A minibinder for a putative zinc ribbon protein

The target is a putative zinc ribbon domain-containing protein from Eubacteriales: MNESNLIGHCTDLNSPYKFVQNYWVEDLLTEYERVKKLNIGEVTEIREAYPTYNYFHLTDPDNNVIEITGGYHICQSCGMAMHESDYGKNADESINTDYCKYCYPNGSFGKNETMEEMIESCVPFYVNEEFETAEEAREYLRRLYPTLKRWKK

The starting binder has 70 residues: GMRVVVLTPEEEKHTVTIESLDELDDVLREILGEEEFNSVEVVNVMELKMVTVINLATKDGRIWRVFVPN

The site lies largely on the target's β-strands and nearby loops. Binder V5, V51, V53 and F67 gather around target Y50 and Y53, and binder I63 rests on target F19. Binder E11 and R65 form salt bridges with target R47 and E67, respectively. All structures and binding effects here are computed estimates, which only experiments could confirm.

The first round makes the binder replacements L48R, I63R and R65S, and predicted affinity is lower. The variant has no reliable pose, so only the old contacts offer clues. Charged side chains replace two hydrophobic ones that lay against target Y53 and F19, while serine is probably too short to keep the bonds from R65 to target H57 and E67.

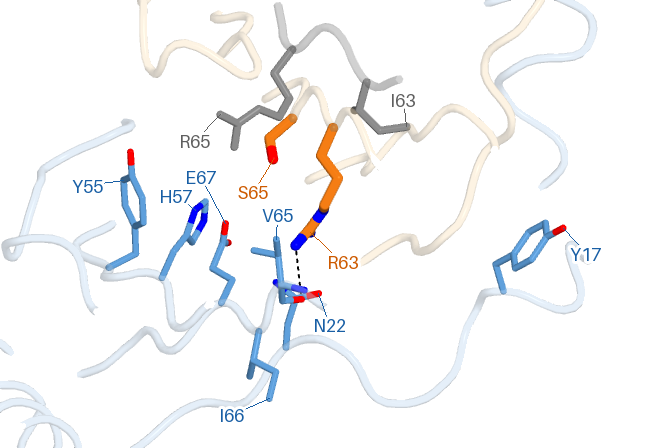
I63R and R65S near target Y17, N22, H57 and E67, with old side chains in gray, new ones in orange and target residues in blue. Each close-up shows one of several predicted models, with close polar atoms joined by dashes; the text goes by what most predictions agree on, which may be fewer bonds.

K13N with E41F also gives a poorer predicted binder, again without a dependable pose. Binder K13 had touched target A49 and hydrogen-bonded to the backbone of target E48, which a shorter asparagine may do less well. Binder E41 had no lasting contact to lose.

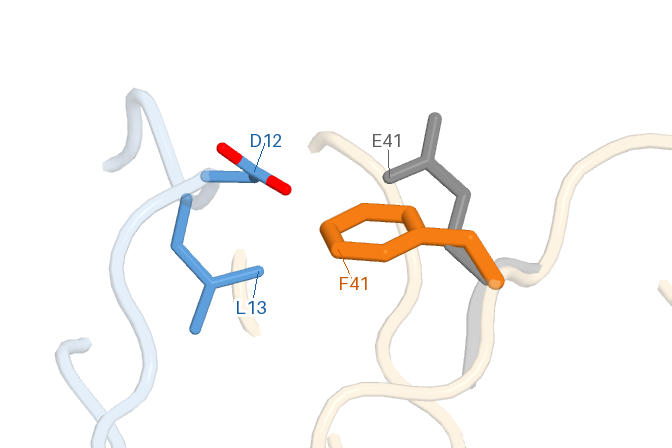
E41F near target D12 and L13, with the variant overlaid on the earlier pose.

The next round combines R3L, K49P and M50G. Predicted affinity is far higher, and this becomes the best design so far. On the binder's first strand, L3 keeps the backbone hydrogen bond to target Y50 and adds packing against target Y50 and P51, whose rings suit a nonpolar neighbor. Proline and glycine may reshape the binder's loop, though both only graze the target. The pose shifts, bringing binder L7 onto target Y55 and loosening a few other contacts. The gain belongs to the three replacements together.

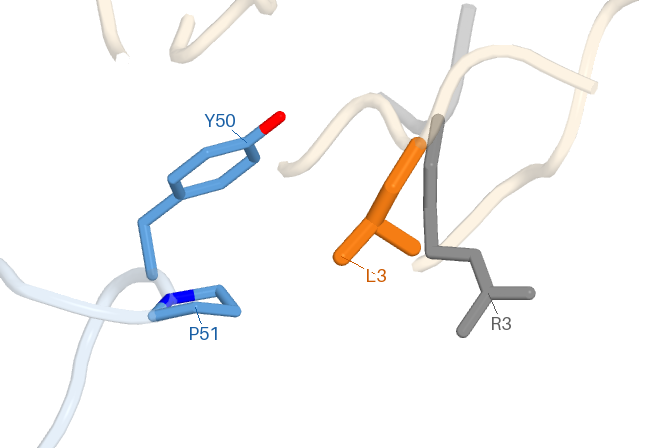
R3L beside target Y50 and P51.

With L3W, K13R and F67Y, predicted affinity falls sharply and no pose can be assigned with confidence. Tryptophan may be too bulky for the place leucine held. Tyrosine adds a hydroxyl to a ring that was nestled among target A49, Y50 and Y53, where a polar group could be hard to accommodate.

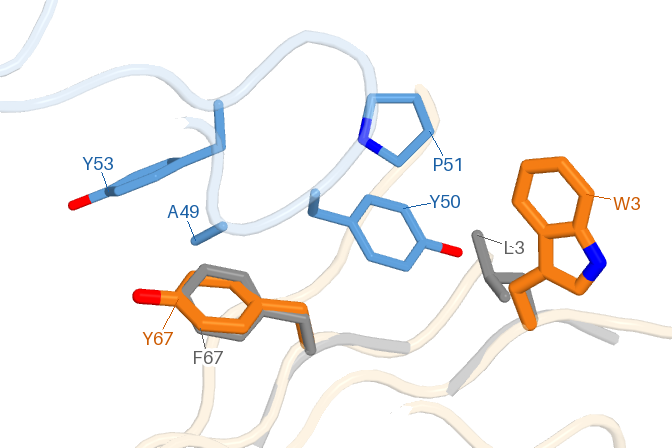
F67Y and L3W near target A49, Y50, P51 and Y53, with the variant overlaid on the earlier pose.

L3R, T8S and V68I yield a poorer predicted binder. Arginine retains the backbone bond and the contact with target P51, but no longer packs against target Y50. Since binder positions 8 and 68 make little or no contact before or after, losing leucine is the likeliest cause.

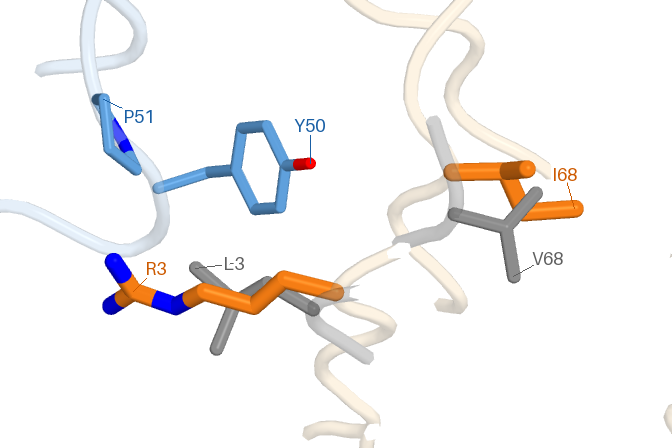
L3R and V68I beside target Y50 and P51.

When L3R comes with E11I and R62K, predicted affinity is much lower and the pose is uncertain. Isoleucine cannot supply the salt bridge to target R47 or the hydrogen bond to target Y55 that binder E11 made, which may compound the loss of leucine. Binder R62 had only brushed target Y17.

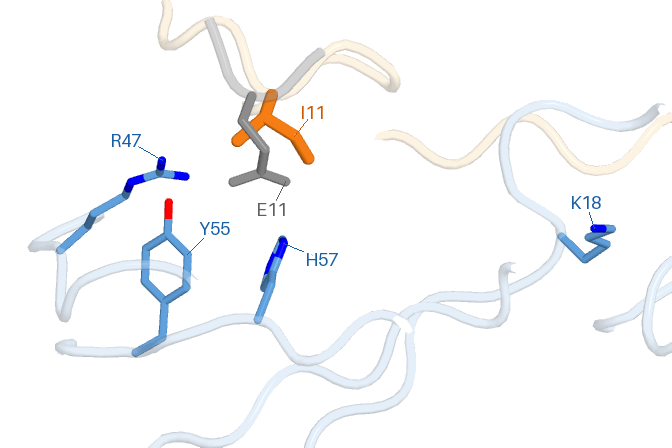
E11I among target K18, R47, Y55 and H57.

The combination M2L, L3R and T17I is a poorer predicted binder. Here arginine keeps all of leucine's partners, and the other two positions stay clear of the target, so the contacts do not explain the drop. The recurring result nevertheless suggests that leucine suits binder position 3 better.

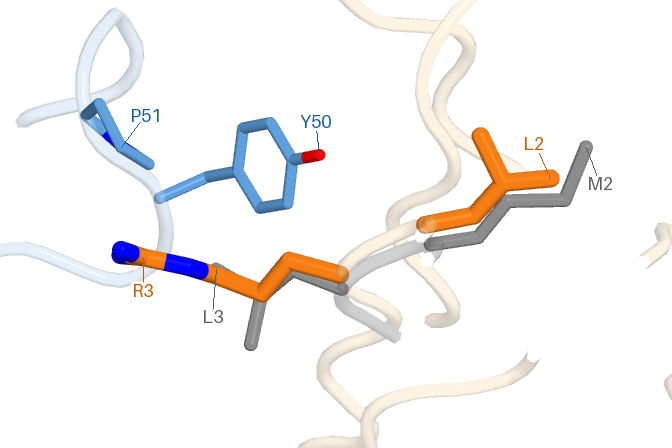
L3R and M2L near target Y50 and P51.

E11R, D60Y and I63L leave predicted affinity about the same, and are not kept. Binder R11 faces a like charge in target R47, but finds hydrogen bonds to target H57 and T59. Binder L63 settles against target F19 and V20, where isoleucine had lost steady contact, while binder Y60 only skims the surface. The new contacts may offset the lost salt bridge.

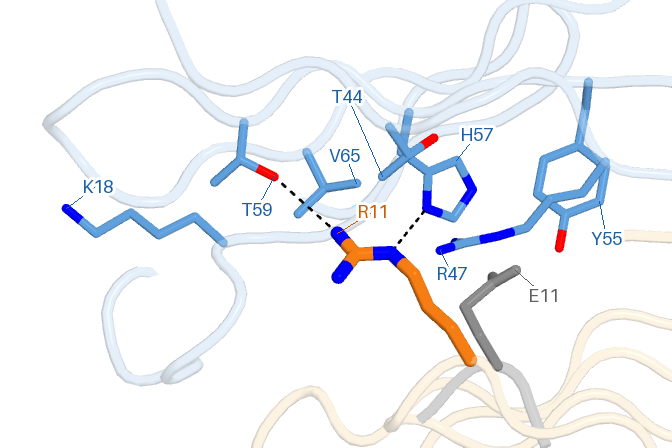
E11R among target T44, R47, Y55, H57 and T59.

A round with N44R and R65E likewise makes little difference to predicted affinity, and the best design so far stands. In a shifted pose, binder R44 reaches target N5 and I7, bonding to the backbone of N5. Binder E65 trades the salt bridge with target E67 for a nearby like charge, but gains a hydrogen bond to target N22. Gains and losses plausibly cancel.

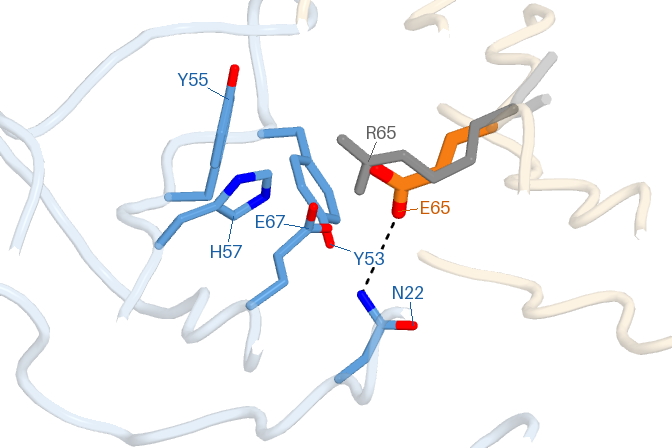
R65E near target N22, H57 and E67.

N44Y, L48H and I63V give a comparable predicted binder, which is also set aside. As the pose moves, binder Y44 lies against target L6, G8 and N22, binder H48 spans target W24 and Y53, and binder V63 meets target Y17. The contacts do not reveal why this broader packing brings no benefit.

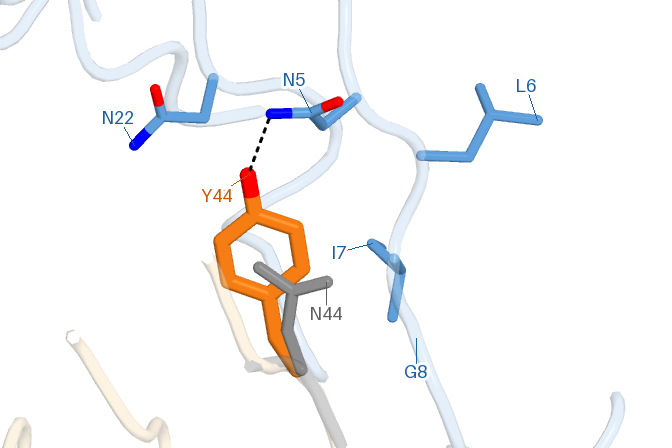
N44Y near target L6, G8 and N22, with the old binder overlaid on the new pose.

Pairing L3R with R65Q lowers predicted affinity. Binder position 3 keeps only its backbone bond, and a neutral hydrogen bond replaces the salt bridge to target E67. The pose also shifts, taking binder L7 off target Y55. Either replacement could contribute.

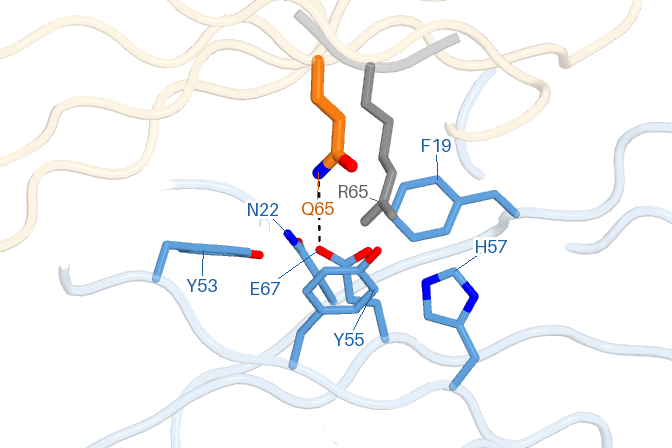
R65Q near target N22, Y55, H57 and E67.

N44R, L48F and V51T produce a better predicted binder, and all three are carried forward. Binder R44 packs against target I7 and hydrogen-bonds to target N22. Where leucine touched only target Y53, the broad ring of binder F48 also reaches target S4, W24 and T69. Threonine resembles valine in shape but carries a hydroxyl, and binder T51 both packs on target Y50 and Y53 and bonds to target T52 and its backbone. In the adjusted pose the binder's loop joins in, with P49 against target W24 and the G50 backbone bonded to target T52. N44R has already appeared without a net gain, so it may depend on its companions.

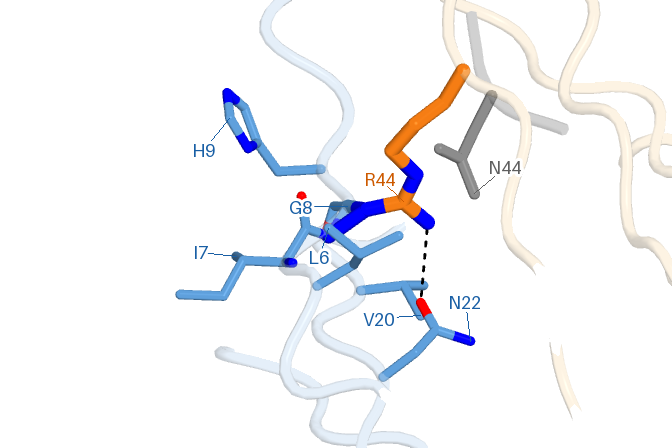
N44R among target I7, G8, V20 and N22.

Predicted affinity is far lower with L3V and R65H, and the model offers no trustworthy pose. Valine may be too short to cover target Y50 and P51. Histidine, shorter than arginine and mostly uncharged, is unlikely to preserve the salt bridge to target E67.

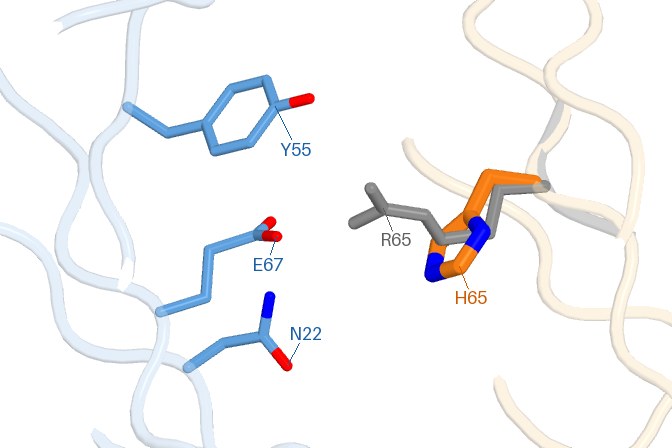
R65H near target N22, Y55 and E67, with the variant overlaid on the earlier pose.

M46Q and V68L raise predicted affinity, giving a new best design so far. Methionine merely packed against target N22, whereas glutamine hydrogen-bonds to it, a natural match between two amides. Binder position 68 still hardly touches target Y50, so M46Q is the more plausible contributor, though it is not tested alone. The pose shifts, adding contact between binder V5 and target A49 but bringing binder E11 near the like charge of target E67. Binder R44 now lies along target C10 and F19 and bonds to the backbone of target V20.

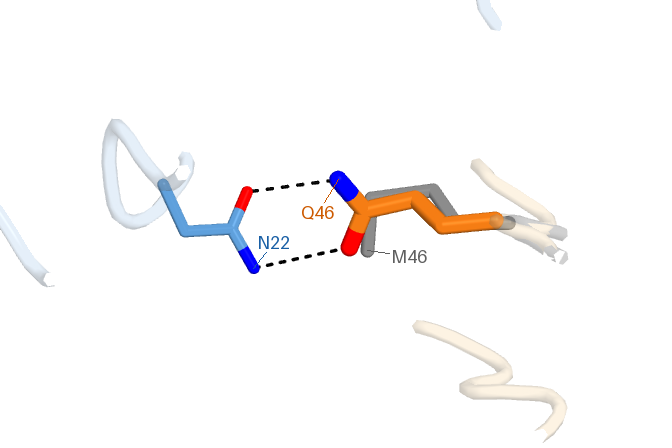
M46Q beside target N22, with the old binder overlaid on the new pose.

K13Y, R44M and F48S make a far poorer predicted binder. Binder Y13 packs on target Y50 and P51 but gives up lysine's salt bridge and hydrogen bond to target E48, and binder L3 loses its hold on Y50 and P51 as the pose changes. Methionine keeps only the contact with target F19, and serine leaves target W24 and Y53 without their aromatic partner. Several parts of the interface thus suffer at once.

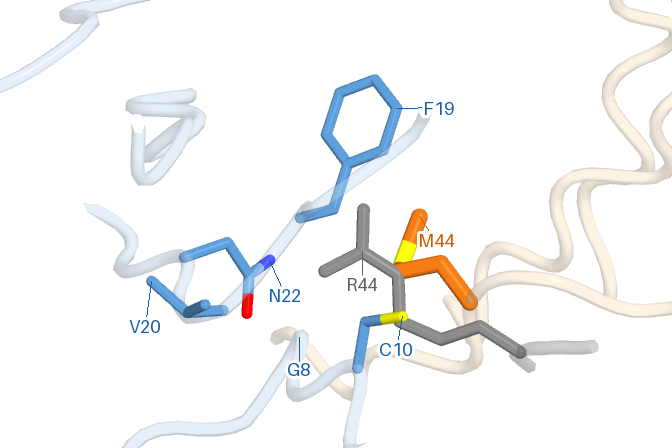
R44M near target C10, F19, V20 and N22.

Restoring two starting residues through R44N and F48L lowers predicted affinity. The pose shifts, asparagine makes no stable contact, and leucine touches only target Y53. This supports the value of binder R44 and F48 as a pair, without separating their shares.

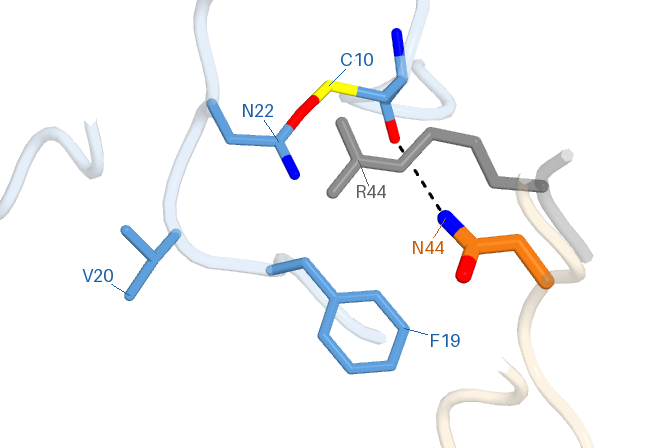
R44N near target C10, F19, V20 and N22.

R44S with T51V brings a large drop in predicted affinity. Serine scarcely reaches target C10. Valine preserves the packing on target Y50 and Y53 but loses threonine's hydrogen bonds to target T52, and binder K13 loses its salt bridge too. The polar links appear to add something that packing alone does not.

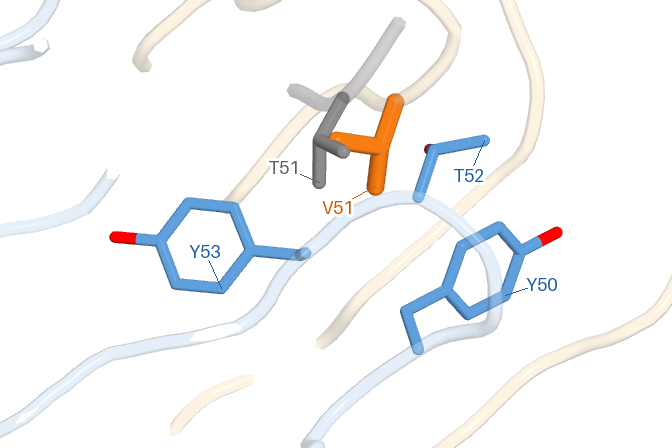
T51V beside target Y50, T52 and Y53.

The variant carrying V43I, R44Q and T51V is a poorer predicted binder. Binder V43 had packed on target Y17 and F19, yet the larger isoleucine only grazes Y17. Glutamine bonds to the backbone of target I7 instead of following arginine's path, and binder position 51 again loses its bonds to target T52.

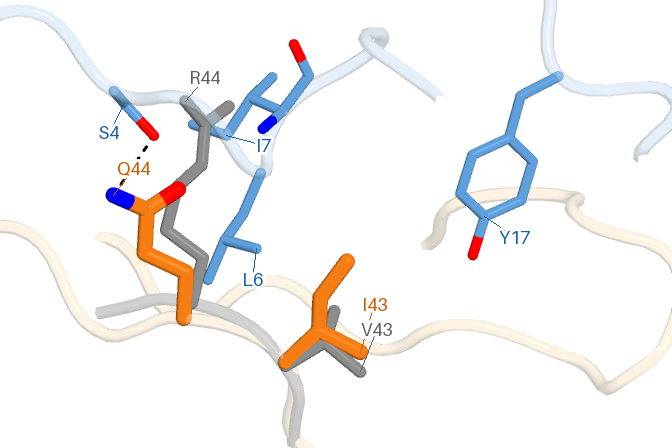
R44Q and V43I near target L6, I7 and Y17, with the old binder overlaid on the new pose.

After R44S, A57M and P69V, predicted affinity is much lower and no convincing pose emerges. Serine again removes arginine's reach, and methionine may crowd target Y17, against which the small binder A57 had packed. Binder P69 had made only a glancing contact with target Y50.

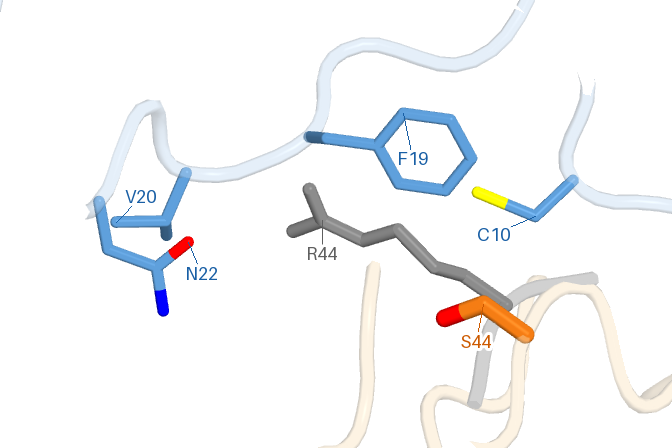
R44S near target C10, F19, V20 and N22, with the variant overlaid on the earlier pose.

The best design overall carries R3L, N44R, M46Q, L48F, K49P, M50G, V51T and V68L. It is a far better predicted binder than the start, with a confidently modelled interface: GMLVVVLTPEEEKHTVTIESLDELDDVLREILGEEEFNSVEVVRVQEFPGTTVINLATKDGRIWRVFLPN

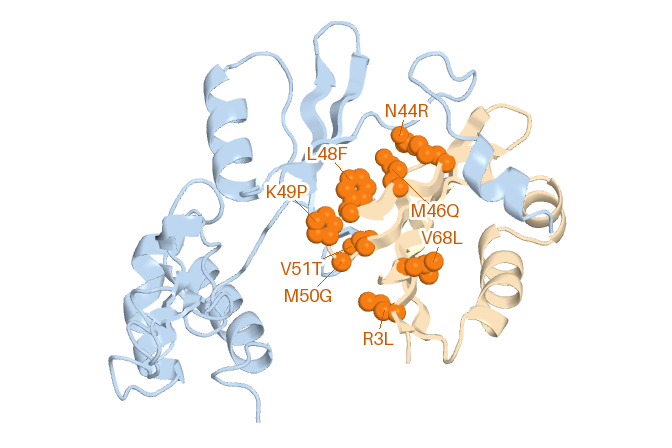
The final complex, with the target in pale blue, the binder in pale orange and side chains that differ from the start as orange spheres.

Because the replacements come in groups, the preferences at individual positions are inferences. The predictions favor nonpolar cover for the target's aromatic surface. Binder L3, V5, V53 and F67 surround target A49, Y50, P51 and Y53, while a phenylalanine at binder position 48 spans target W24 and Y53. Compact hydrophobic residues at binder positions 43, 57 and 63 meet target Y17 and F19, and the binder's P49 and G50 fit the loop against target W24 and T52.

Around this packing, the predictions favor polar partners of suitable length: binder T51 for target T52, binder Q46 for target N22, and a long arginine at binder position 44 to pass along target F19 to the backbone of V20. Binder E11, K13 and R65 complement target R47, E48 and E67, although charge reversals at 11 and 65 are tolerated alongside other changes. The predictions disfavor designs that swap the leucine at binder position 3 for a charged, smaller or bulkier residue, give up the arginine at 44 once it is engaged, shrink the ring at 48, remove the hydroxyl at 51 or replace the lysine at 13.